Tuning a minibinder against PurQ

The target is the PurQ subunit of phosphoribosylformylglycinamidine synthase: MKAAVITFPGSNCDRDLATAFEKAGADVTRVWHKDTALPEGVDVVGVPGGFSFGDYLRCGAIAARSPIAAAMIRHAERGGYVLGICNGFQVLTETGLLPGALMRNAGLKFICRRVDLRVATADSAFTSGWAAGDAVRFPIAHHDGNYTADPETLARLRGEDRVAFTYLDNPNGSMEDIAGILSANRRVLGLMPHPERAVEEAQGGADGMGLFRALLGGMALV

The starting design is an 84-residue minibinder: SNEFAEQMKNPSFRAFVYKNFLAESLFVTDMYRDGLATKDELKDVFRSQKRKLAEASEKYVDEFLEILKKKIKDDSIIKIFENV

The site is built largely from target loops, which present F8, P9, G10, H33, K34, F110 and an aromatic-rich stretch from G50 to Y56. Helical parts of the target add R58, C59, I62, A63 and R65. All structures and binding effects here come from computation, not experiment. Each trial mutates the working design, meaning the best binder so far.

Problem. In binder helix 2, E24 hydrogen-bonds to target S52 and the backbone of F53 and G54, while M31 rests against target I62, R65 and S66. Is E24N with M31E predicted to be affinity-enhancing, affinity-reducing or neutral?

Solution. Strongly affinity-reducing in the prediction, with no reliable bound arrangement. A shortened polar side chain or a charge beside target I62 could be responsible.

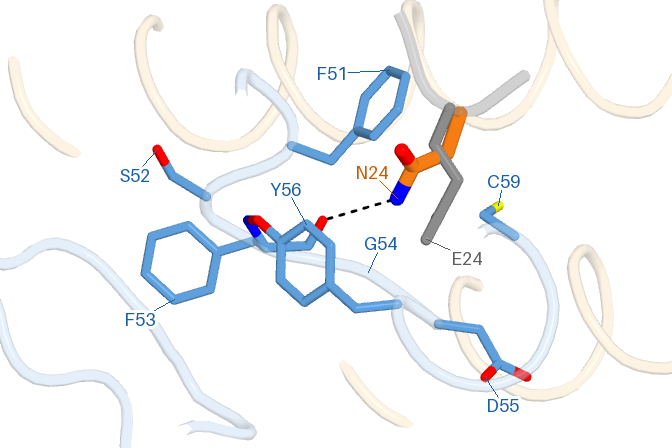
E24N is shown by target S52, F53 and G54, with the old side chain gray, the new one orange and target residues blue. Each close-up shows one of several predicted models, with close polar atoms joined by dashes; the text counts only contacts that most of the models share.

Problem. E24D alone shortens that hydrogen-bonding side chain and keeps its charge. Which predicted bin fits: stronger binder, weaker binder or no change?

Solution. Weaker binder, as modelled, and its placement is uncertain. Reach probably matters more than charge here.

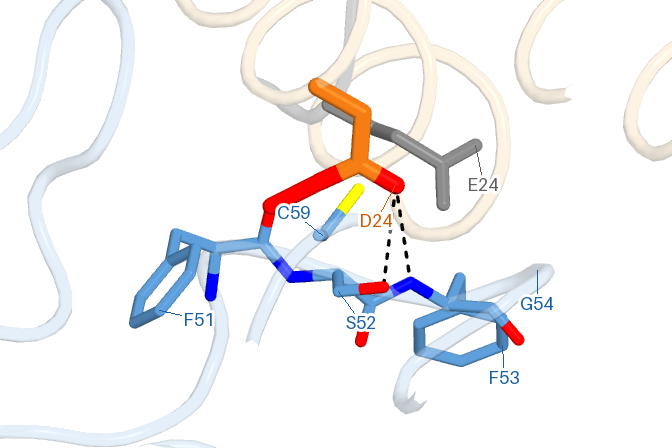
E24D is shown by target S52, F53 and G54.

Problem. Binder E3 in helix 1 forms a salt bridge with target K109, and binder K52 in helix 3 grazes target L108 and H143. With E3D and K52R, is the binder expected to hold on as well as before?

Solution. Yes, and the prediction is even better, so this becomes the working design. D3 has no lasting partner and R52 sits near the like-charged target R104, so the contacts leave the gain unexplained.

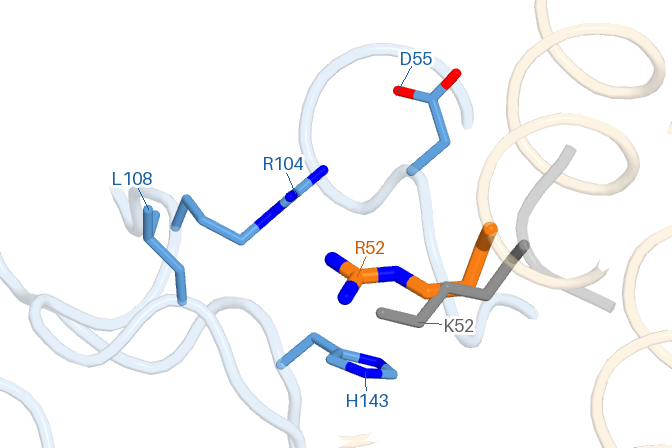
K52R is shown by target D55, R104, L108 and H143.

Problem. Binder E24 bonds to the target backbone at F53 and G54, and binder loop residue L36 meets target R65 through packing and a backbone hydrogen bond. Should E24N with L36K favour or disfavour binding?

Solution. The pair heavily disfavours predicted binding, and no dependable complex emerges. Besides the lost reach at 24, lysine may repel target R65.

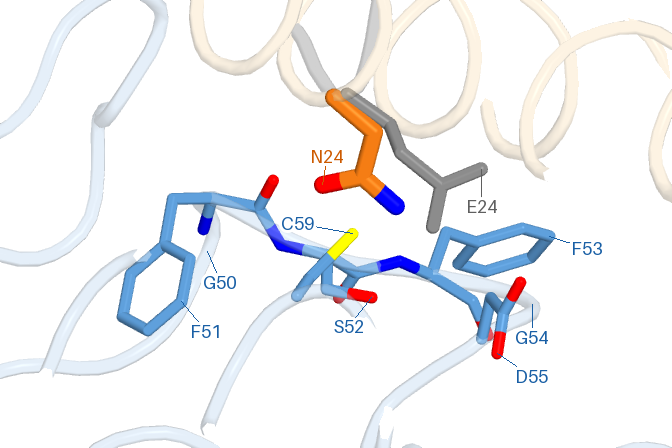
E24N, overlaid on the earlier design's pose, is shown by target S52, F53 and G54.

Problem. Binder loop residue A37 nestles against target I62. How would you rate A37W as a modification?

Solution. Very harmful, most likely. The binder cannot be placed with confidence, perhaps because tryptophan overfills a space suited to a methyl group.

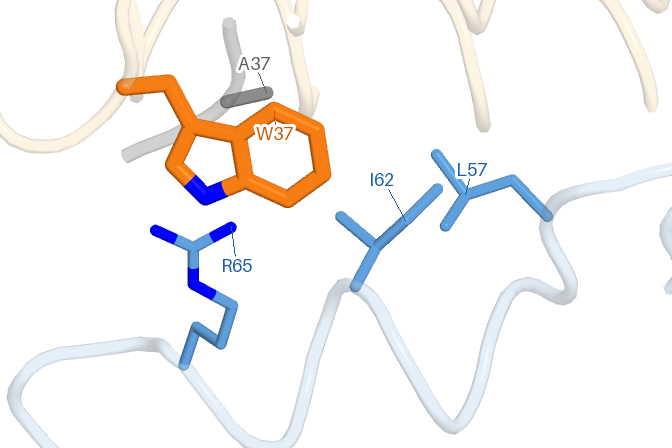
A37W is shown by target L57, I62 and R65.

Problem. Binder E24 contacts target S52 to G54 and C59, and binder R52 lies near target R104. How would you classify the predicted effect of E24H with the reversal R52K?

Solution. Sharply affinity-reducing, by prediction. H24 bonds to the target backbone from F51 to F53, but binder F27 loses target F51, and K52 only brushes target H143. The rigid ring may shift the helix, though the reversal could share the blame.

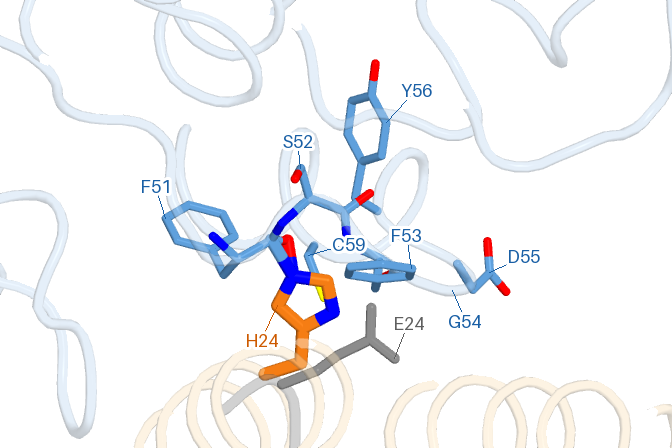
E24H is shown by target F51, S52, F53 and C59.

Problem. Binder F4 in helix 1 has no consistent target partner, while E41 in helix 3 touches target I62 and pairs with target R65. Does F4Q with E41M sort as stronger, weaker or unchanged in predicted binding?

Solution. A weaker binder is predicted. Q4 stays unengaged, and M41 touches target I62 and R65. Losing the salt bridge plausibly outweighs the contacts gained elsewhere.

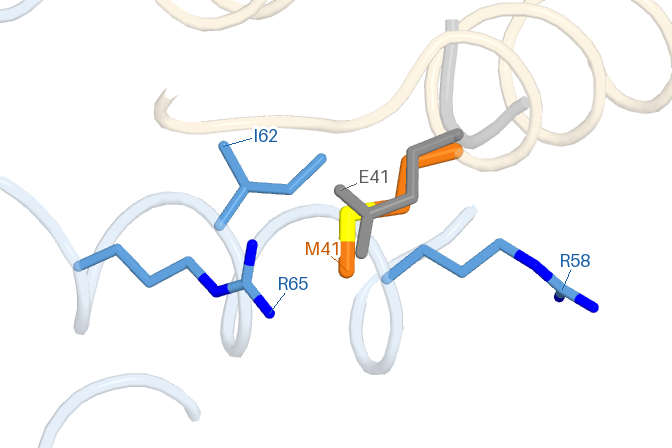
E41M is shown by target R58, I62 and R65.

Problem. E24Q removes the charge from the side chain bonded to target F53 and G54, preserving its length. Is the variant expected to hold on as well?

Solution. Yes, about as well in the prediction, and the working design stays. Q24 keeps the backbone bond to target F53 and the contact with C59, suggesting the charge is dispensable.

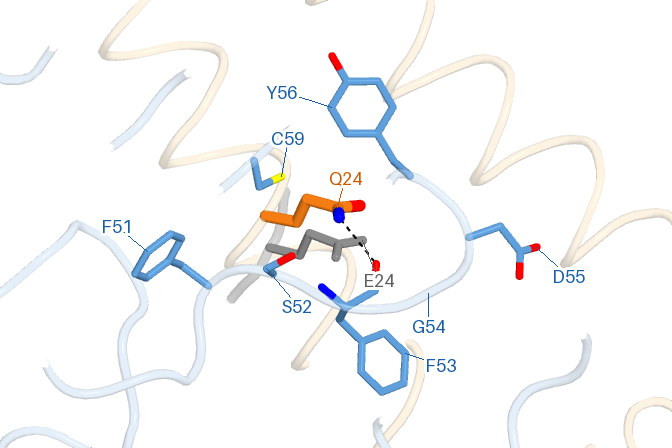
E24Q is shown by target F53, G54 and C59.

Problem. Binder Q7 in helix 1 only skims target F110. Should Q7F favour or disfavour binding?

Solution. It disfavours computed binding. The new ring finds no stable target partner, and the contacts offer no clear cause for the decline.

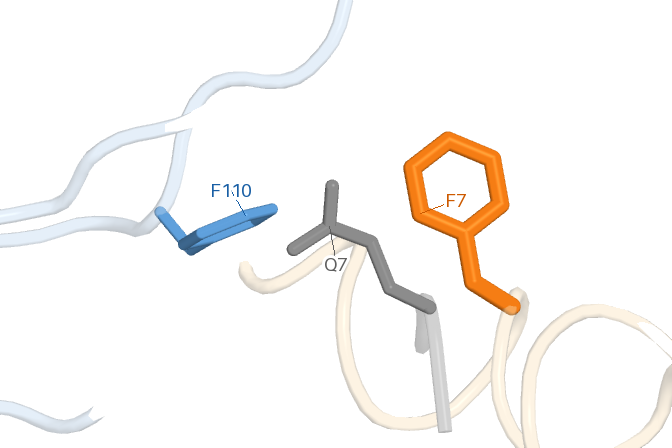
Q7F is shown by target F110.

Problem. A37F puts a phenyl ring on the loop alanine touching target I62. How would you rate it?

Solution. Very harmful, most likely, with no trustworthy placement. Together with A37W, this suggests there is little room here.

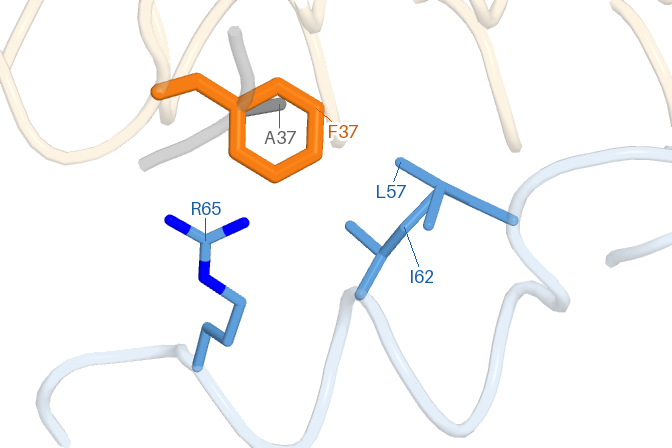
A37F is shown by target L57, I62 and R65.

Problem. Binder M31 now lies against target H33 and I62. Is M31I predicted to enhance affinity, reduce it or be neutral?

Solution. It greatly reduces predicted affinity and leaves the complex ill-defined. Isoleucine is hydrophobic too, so methionine's slender, flexible shape probably matters.

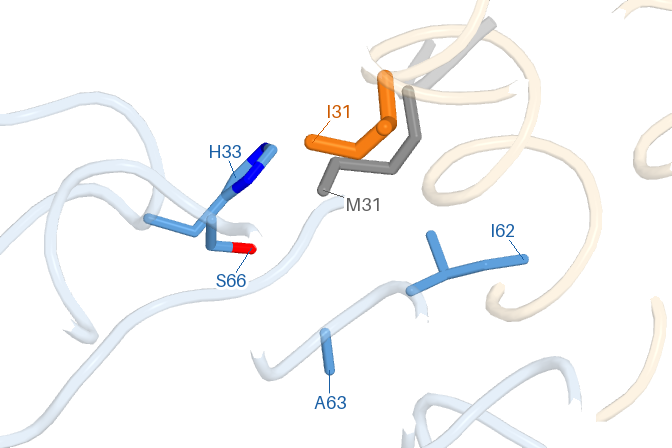
M31I is shown by target H33, I62, A63 and S66.

Problem. Binder E24 bonds to target F53 and G54, and V45 in helix 3 scarcely reaches target C59. Into which predicted bin does E24Q with V45L fall?

Solution. Stronger binder, as modelled, and both mutations enter the working design. Q24 bonds to the backbone of target F51 and F53, and L45 reaches target Y56. Since E24Q alone is neutral, the longer leucine likely supplies the gain, possibly in concert with Q24.

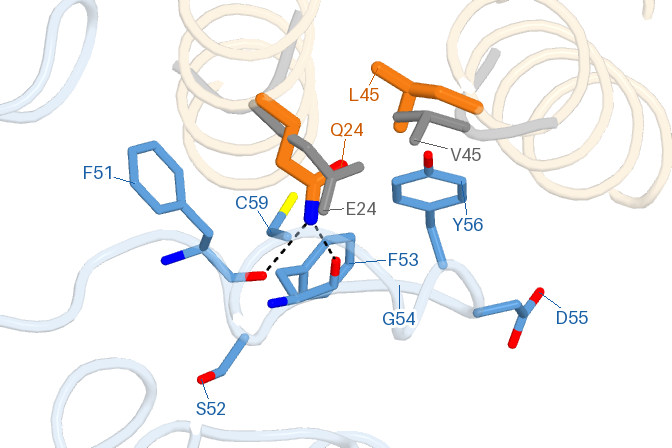
E24Q and V45L are shown by target F51, F53, Y56 and C59.

Problem. In binder helix 2, F21 leans on target F53, and Q24 bonds to target F51 and F53. With F21M and Q24D, is the binder expected to hold on as well?

Solution. No, its predicted hold is far weaker. M21 still meets target F53, but D24 touches only target C59, without the backbone bonds. Short reach is again the suspect, although F21M may contribute.

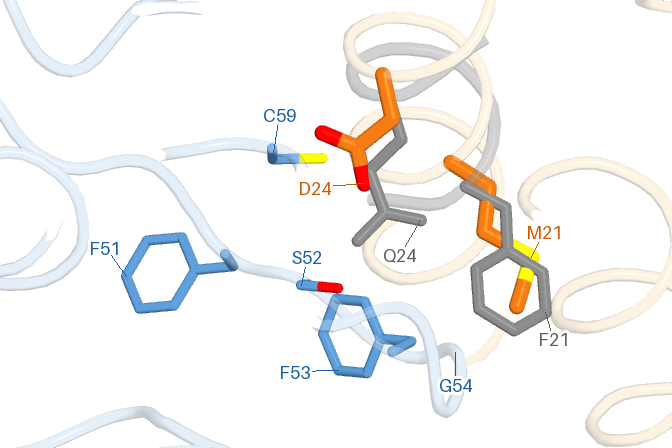
Q24D and F21M are shown by target F51, F53 and C59.

Problem. Binder L45 sits against target Y56. Should L45W favour or disfavour binding?

Solution. It strongly disfavours modelled binding. W45 meets target D55 and C59 instead, while binder F16 loses target F110 and binder A23 loses target G10 and F51. The bulk seems to disturb the seating of helix 2.

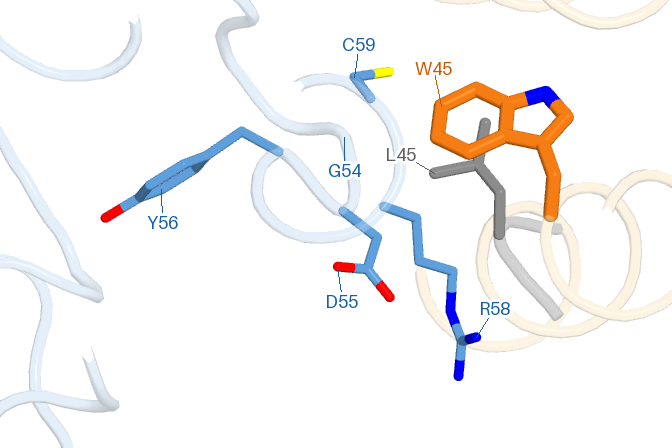
L45W is shown by target D55, Y56 and C59.

Problem. Binder Y18 in helix 2 makes no persistent target contact. How would you rate Y18D?

Solution. Neutral, most likely, and it is not kept. D18 is equally unengaged, presumably facing away from the interface.

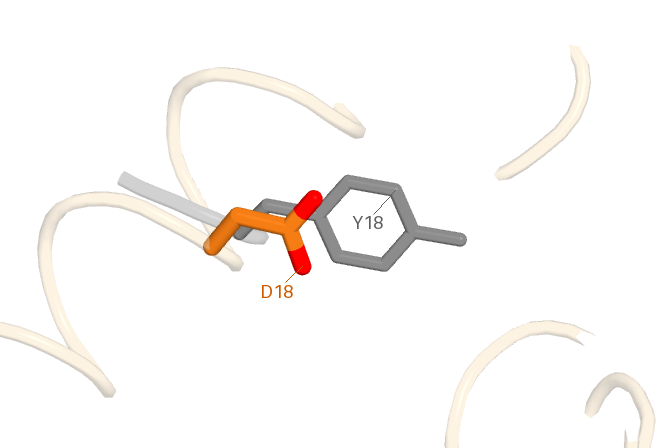
Y18D is shown with no target residue near enough to draw.

Problem. In binder helix 2, F16 touches target F53 and F110, and D34 forms a salt bridge with target K34. How would you classify F16D with D34L?

Solution. Severely affinity-reducing, as computed. D16 disengages, and binder V17, N20 and F21 all lose target F53. L34 touches target K34 and P67 but cannot pair charges. Either the aromatic loss or the broken bridge could matter.

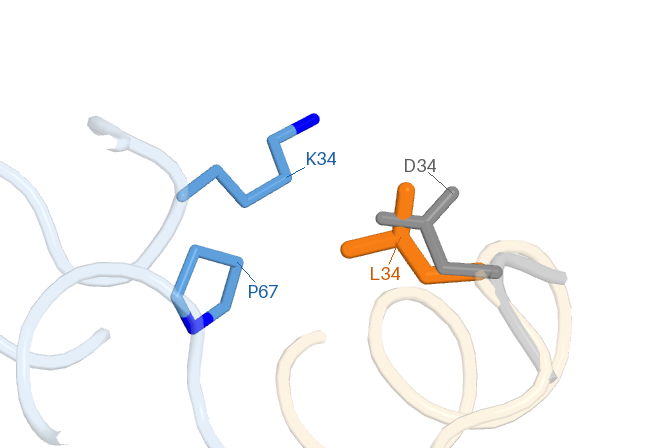
D34L is shown by target K34 and P67, with the old binder overlaid on the new pose.

Problem. Binder L26 in helix 2 lies over target G10. Does L26I sort as stronger, weaker or unchanged in predicted binding?

Solution. A stronger binder is predicted, and it becomes the working design. I26 covers both target P9 and G10, so branching nearer the backbone may fit this loop better.

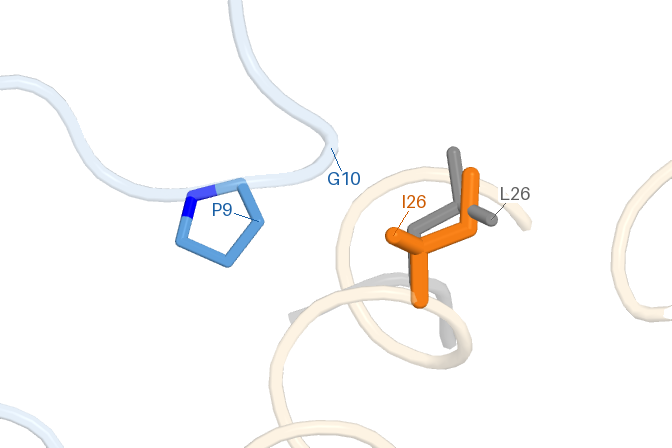
L26I is shown by target P9 and G10.

The best design carries E3D, E24Q, L26I, V45L and K52R, and is predicted to bind far better than the start: SNDFAEQMKNPSFRAFVYKNFLAQSIFVTDMYRDGLATKDELKDLFRSQKRRLAEASEKYVDEFLEILKKKIKDDSIIKIFENV

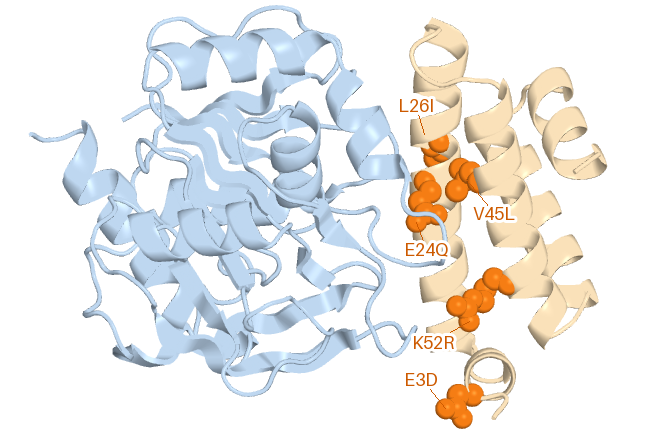
The final complex shows the target pale blue, the binder pale orange and the mutated side chains as orange spheres.

The predictions favour an interface carried by binder helix 2. Position 24 wants a long, flexible polar side chain, glutamine or glutamate, to reach the target backbone around F53. Hydrophobic residues surround it: binder F16, V17 and F21 on target F53, binder I26 on target P9 and G10, and binder F27, V28 and M31 on target I62. From helix 3, a mid-sized leucine at 45 meets target Y56.

Complementary charges complete the modelled interface, pairing binder D30 and D34 with target K34, binder E41 with target R58 and R65, and binder R52 with target D55.

The predictions argue against aspartate at binder position 24, isoleucine at 31, phenylalanine at 7, large rings at 37 and tryptophan at 45. Less certainly, because these mutations come in pairs, they discourage asparagine or histidine at 24, charges at 16, 31 or 36, and removing the acids at 34 and 41.